Researcher: The target is a CN hydrolase domain-containing protein from unclassified Candidatus Altiarchaeales, possibly a single domain of it: MKVGVIESTPIRLDYMNGDFEKAEDLLRKENINIIYRTVATIEPYHGTIFVDKPQGDSAKKVIGKNKIKIYRQKPFF

The starting design is an 83-residue minibinder: SILEEMKKQEGKWKLIEEEDDDNDYDAVSARSGDITYIVIFLYKKEKLILVYVDPNEEDDESQLSEEDRKIVRKVVKKALALQ

Predicted structure:
């Protein structure tokens, strides 16, 4: 097996209310690198965007300025 | 790169469930041909570990600490069993 390691800031958002898609658009507009994304298939239906760690604080600021709630990070299920 | 190949697996990810009480991470896997792709997110370390399992290639775990290597090997074993 081959292994890669990436330092990443997770940003947990509502998926079903449109906040996740809005956050992705905002981050792309700000040229913030989205490394990975995942979405829960059960309640509370959250998704997590993983950004480059150096851009983590900037990403959270952009999302927060647009009144999108960021949830505490926890296991997906 | 491993990351670019991982991005191609969007929509194919399956959750790897942990039976132990120690849930310091989440893991997902996807399979394409003979290759298994695994993503492990270590919450406390803010670290994504990308694992590319090709049965025809030698192991290279050199980027992992001993602690992380134990987690990766356990997750890989479970991911391969899902197939």
């Amino acid at each position: 097996m081959k292994v890669g390691v990436i330092e990443s800031t997770p940003i947990r958002l509502d998926y079903m209310n449109g906040d996740f898609e809005k956050a992705e658009d905002l981050l792309r507009k700000e040229n913030i690198n989205i490394i990975y994304r995942t979405v829960a298939t059960i309640e509370p239906y959250h998704g997590t965007i993983f950004v480059d760690k150096p851009q983590g604080d900037s990403a959270k600021k952009v999302i927060g300025k647009n009144k999108i709630k960021i949830y505490r990070q926890k296991p997906f299920f | 790169s491993i990351l670019e190949e991982m991005k191609k697996q969007e929509g194919k990810w399956k959750l790897i469930e942990e039976e132990d009480d120690d849930n310091d991470y989440d893991a997902v896997s996807a399979r394409s041909g003979d290759i298994t792709y695994i993503v492990i997110f270590l919450y406390k370390k803010e670290k994504l570990i990308l694992v590319y399992v090709d049965p025809n290639e030698e192991d290279d775990e050199s980027q992992l600490s001993e602690e992380d290597r134990k987690i990766v090997r356990k997750v890989v074993k479970k991911a391969l069993a899902l197939q």

Where do they meet?

Modeller: The binder's third strand pairs with the target backbone from Lys2 to Ser8. Its second strand covers target Pro10, Tyr36 and Phe50, and nearby residues meet the target's tail, Gln73 to Phe77. All structures and outcomes here are computed predictions, with nothing measured in a lab.

Researcher: How does the opening round, D26S+L48P, fare?

Modeller: It is predicted to destabilize the complex severely. Binder Asp26 lies against target Pro75 and Phe76, while Leu48, in the third strand, pairs with target Ile6 and touches Ser8 and Phe50. The variant cannot be placed reliably. Proline lacks an amide hydrogen and may break the pairing, but the two changes are not separated.

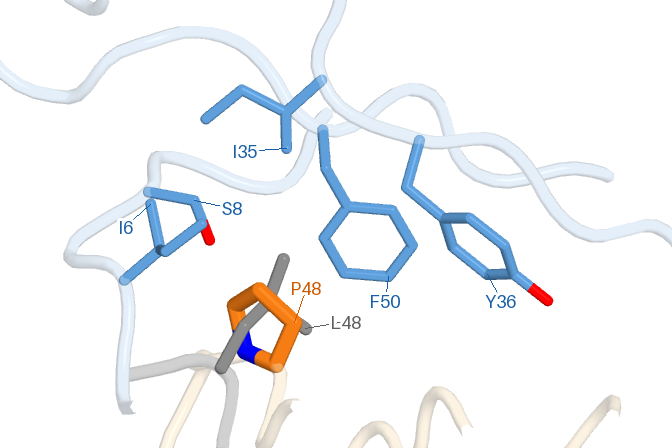
L48P, with the old side chain gray, the new one orange, and target residues including Ile6 and Phe50 blue. Throughout, dashed lines are the polar contacts of just the one model drawn; some don't hold up in repeat predictions, and the text doesn't count them.

Researcher: What about Q63L, in a loop?

Modeller: It is predicted to be harmless, without gain. Glutamine hydrogen-bonds to the backbone of target Val3 and Val5, whereas leucine only grazes them, so those bonds seem dispensable.

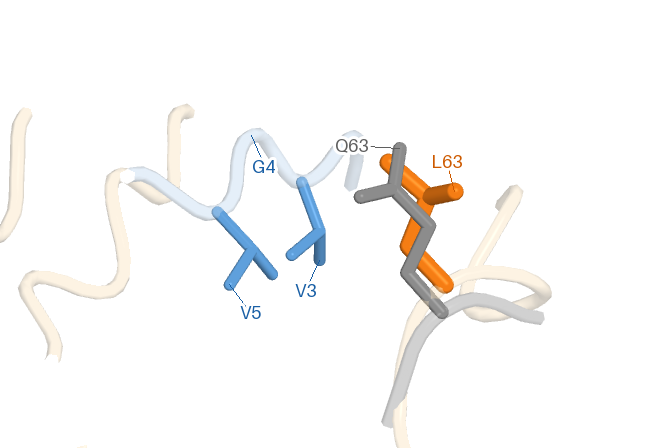
Q63L beside target Val3, Gly4 and Val5.

Researcher: And I2K, in the first helix?

Modeller: The prediction stays level. Isoleucine rests against target Lys2, and lysine puts a like charge nearby, apparently at little cost. The starting design remains the baseline.

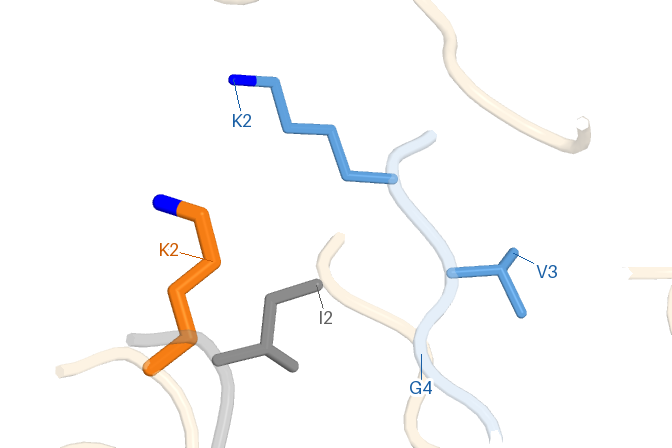
I2K near target Lys2, Val3 and Gly4.

Researcher: What does F41Y do in the second strand?

Modeller: The modelled interaction gets stronger, making this the baseline. The ring still covers target Pro10 and Phe50, now reaches Pro75, and gains a hydrogen bond to the Ser8 backbone. Tyrosine's hydroxyl probably satisfies a polar group at the edge of this hydrophobic patch.

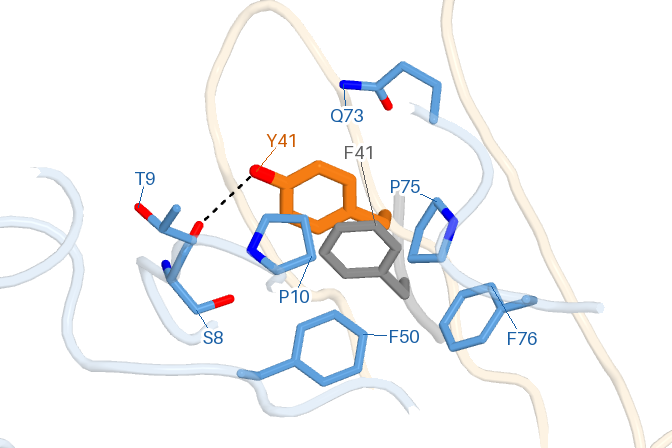
F41Y among target Ser8, Pro10, Phe50 and Pro75.

Researcher: What happens with L48V?

Modeller: It comes out behind in the prediction. Valine keeps the pairing with target Ile6 and the contact with Phe50, but loses Tyr36, which leucine touches in this baseline. Binder Tyr41 also loses its hydrogen bond. The shorter side chain may fill the space less well.

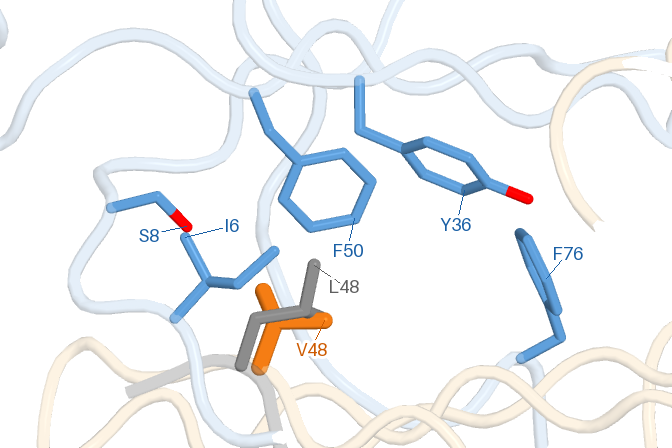
L48V with target Ile6, Tyr36 and Phe50.

Researcher: And the loop change L64A?

Modeller: Predicted binding is about the same. Leucine leans on target Val3, and alanine scarcely reaches it. Binder Glu61 picks up a contact there, perhaps compensating.

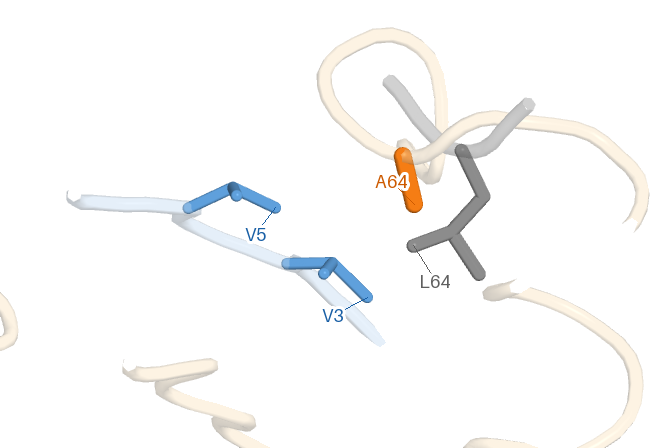
L64A near target Val3 and Val5.

Researcher: How about E61D, in the same loop?

Modeller: It is predicted to be neutral. Aspartate retains the contact with target Met1 and adds Val3, with no evident benefit, so the baseline stands.

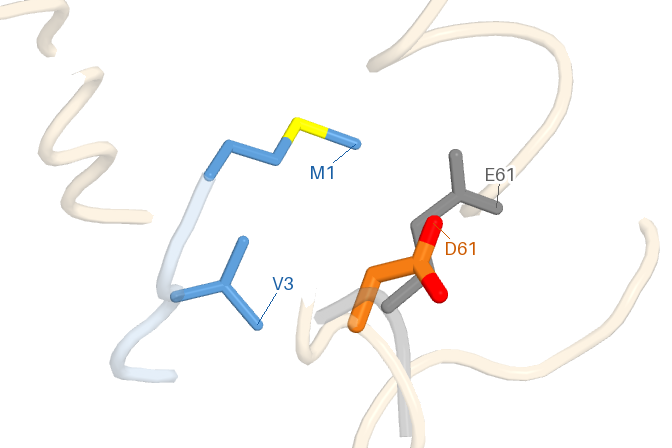
E61D beside target Met1 and Val3.

Researcher: What comes of L3R+Y41R?

Modeller: The pair is predicted to bind more weakly. In the first helix, Leu3 only brushes target Ile35 and Tyr36, while Arg3 contacts target Ile6 and forms a salt bridge with Asp52. Binder Arg41 keeps target Phe50 but gives up Pro10, Pro75 and the Ser8 bond. Putting a charge on that hydrophobic patch is the likelier cause, though neither change is isolated.

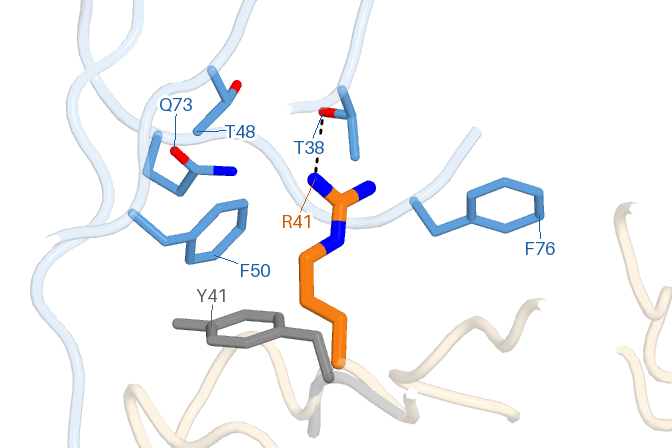
Y41R near target Phe50, Gln73 and Phe76, with the old binder laid onto the new pose.

Researcher: And K47R, in the third strand?

Modeller: The modelled interaction holds steady. Both side chains lie against target Val5, and arginine's added salt bridge to target Glu7 brings no clear advantage. Lysine stays.

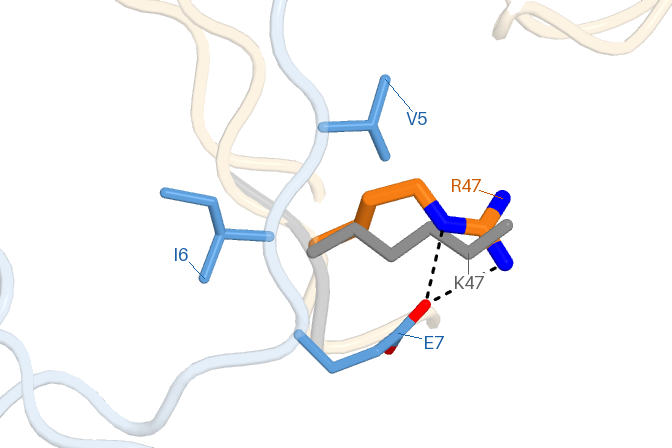
K47R alongside target Val5, Ile6 and Glu7.

Researcher: What about W13L+L15G, in the loop after the first helix?

Modeller: Together they are predicted to stabilize the complex, and both join the baseline. Tryptophan only skims target Tyr36, whereas leucine settles against it. Binder Met6 also gains contact and a hydrogen bond with that tyrosine. Position 15 goes from grazing target Phe76 to no lasting contact. A less bulky, more flexible loop may let the helix sit closer, but the credit belongs to the pair.

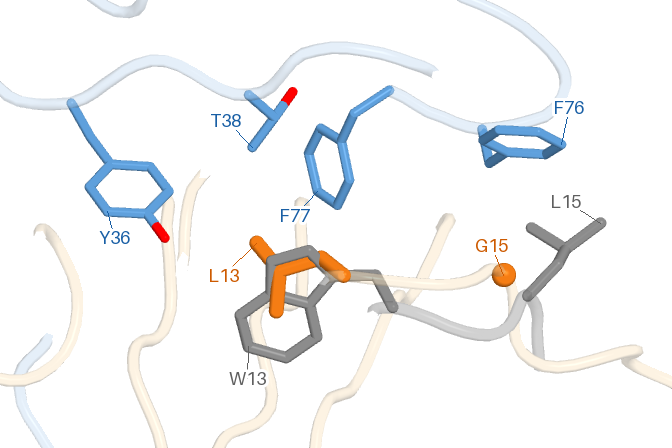
W13L+L15G with target Tyr36, Thr38, Phe76 and Phe77.

Researcher: How does L48F compare?

Modeller: It comes out even in the prediction and is not kept. The pose shifts and the pairing with target Ile6 disappears, but the ring keeps Phe50 and adds Pro10, Gln73 and Phe76. Broader packing may offset the loss.

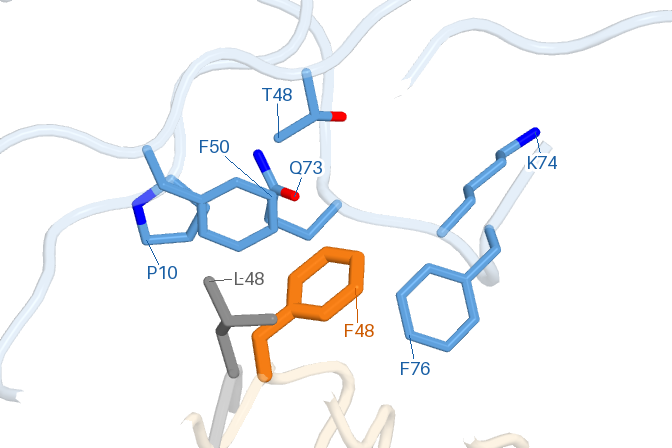
L48F among target Pro10, Phe50, Gln73 and Phe76, with the old binder laid onto the new pose.

Researcher: And Q63Y?

Modeller: This is predicted to be helpful and is carried forward. Tyrosine gives up glutamine's hydrogen bonds to target Val3 and Val5 while staying against Val5. Elsewhere, binder Tyr43 gains a bond to the target Phe77 backbone. The ring may cover the valine better than glutamine or leucine, although leucine's round used an earlier baseline.

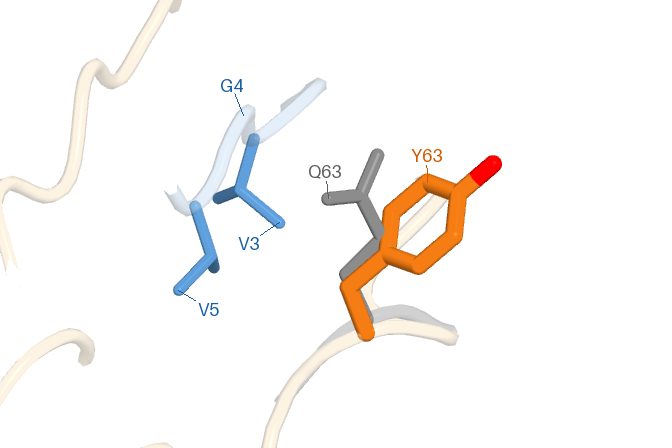
Q63Y beside target Val3, Gly4 and Val5.

Researcher: What does K47A do?

Modeller: The modelled interaction gets weaker. Alanine touches target Glu7 but loses Val5, and binder Tyr43 loses its new bond. Since arginine is tolerated, a long side chain seems useful here, though length and positive charge are not separated.

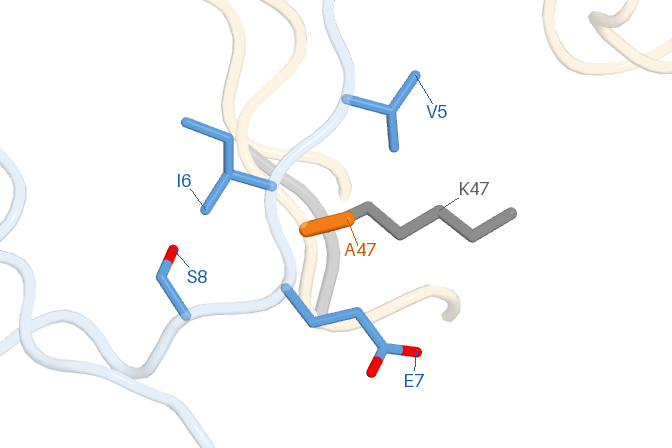
K47A along target Val5 to Ser8.

Researcher: And E17A, in a loop?

Modeller: It is predicted to be very harmful. Neither glutamate nor alanine has a steady contact with the target. Binder Tyr43 rearranges on the target's tail and binder Asp60 loses a backbone bond to target Val3, but the contacts do not explain so large a drop.

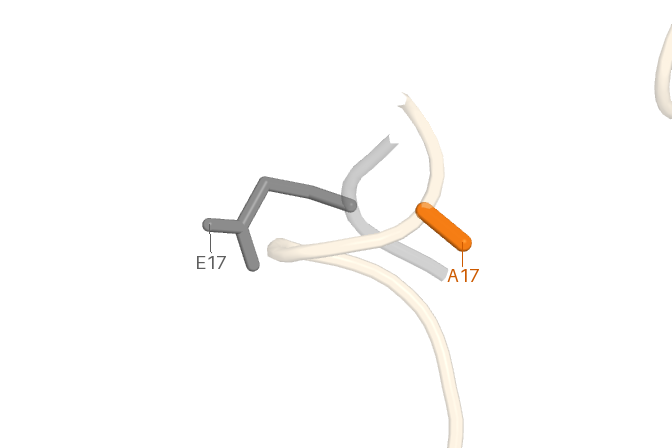
E17A, with no target residue close enough to be drawn.

Researcher: What about E46Q, in the third strand?

Modeller: Little changes in the prediction, so the baseline stays. Glutamine loses the salt bridge to target Lys53 but still lies against it and keeps the backbone pairing with Ser8. The charge appears unnecessary.

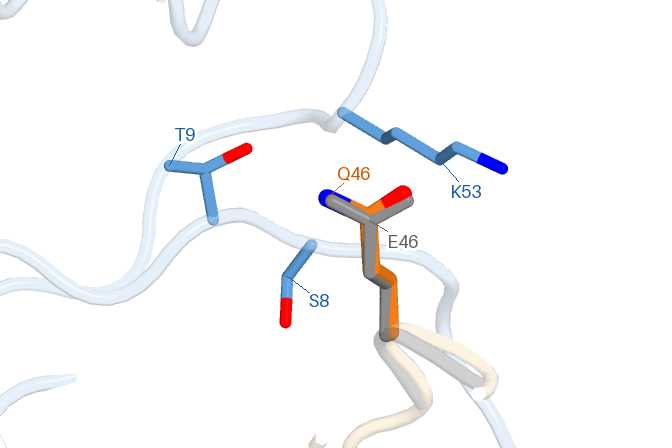
E46Q near target Ser8, Thr9 and Lys53.

Researcher: And E46Q+Y52R, both in that strand?

Modeller: This design is predicted to bind more tightly and becomes the baseline. Gln46 behaves as before, and Arg52 keeps tyrosine's backbone pairing with target Lys2. Because E46Q alone is neutral, the gain points to Y52R, by itself or in combination. No new contact accounts for it.

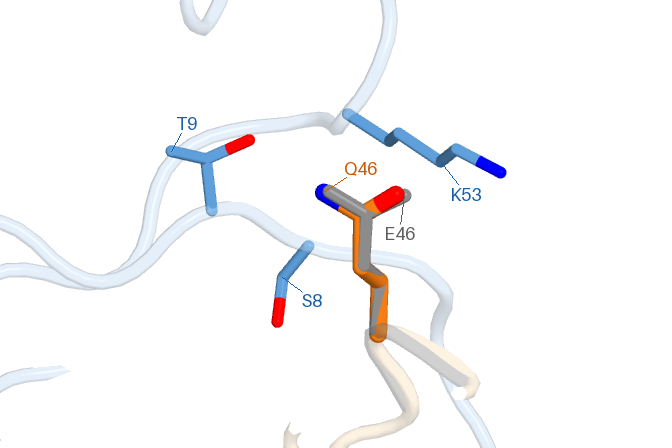
E46Q, from E46Q+Y52R, with target Ser8, Thr9 and Lys53.

Researcher: How does L48T fare?

Modeller: It falls far behind in the prediction. The binder takes a different pose, in which threonine touches target Pro10 and Phe50 and hydrogen-bonds to Gln73, without leucine's pairing to Ile6. Phenylalanine loses that pairing at no cost, so threonine is probably too small and polar to compensate.

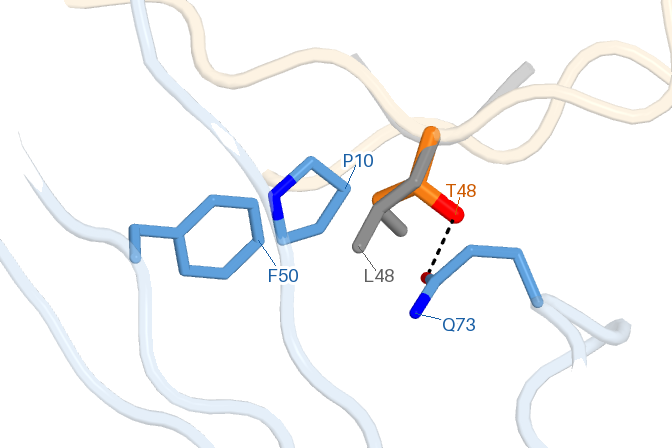
L48T near target Pro10, Phe50 and Gln73, with the old binder laid onto the new pose.

Researcher: Which design is best overall?

Modeller: The one carrying W13L+L15G+F41Y+E46Q+Y52R+Q63Y, which has a confidently modelled interface and comes out far ahead of the start in the prediction: SILEEMKKQEGKLKGIEEEDDDNDYDAVSARSGDITYIVIYLYKKQKLILVRVDPNEEDDESYLSEEDRKIVRKVVKKALALQ

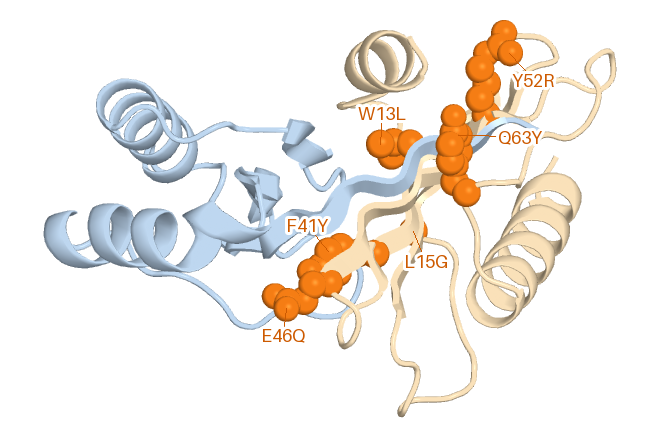
The final complex, with the target pale blue, the binder pale orange and side chains that differ from the start as orange spheres.

Researcher: What does this target want from a binder?

Modeller: The predictions favor a strand, binder residues 46 to 52, paired with target Lys2 to Ser8 and flanked by hydrophobic packing. On the binder, they favor a large nonpolar side chain at 48 against target Phe50, tyrosine at 41 to combine packing with a backbone hydrogen bond, and lysine or arginine at 47 over target Val5. They also favor Leu13 with Gly15, the leucine against target Tyr36, and Arg52 with Gln46. Tyrosine is preferred at 63, though its contact with target Val5 does not persist in the final model.

They disfavor valine, threonine and probably proline at 48, alanine at 47, and probably arginine at 41. Individual salt bridges at 46 and 47 count for little, whereas the predictions favor keeping binder Glu17 even though it makes no steady contact with the target.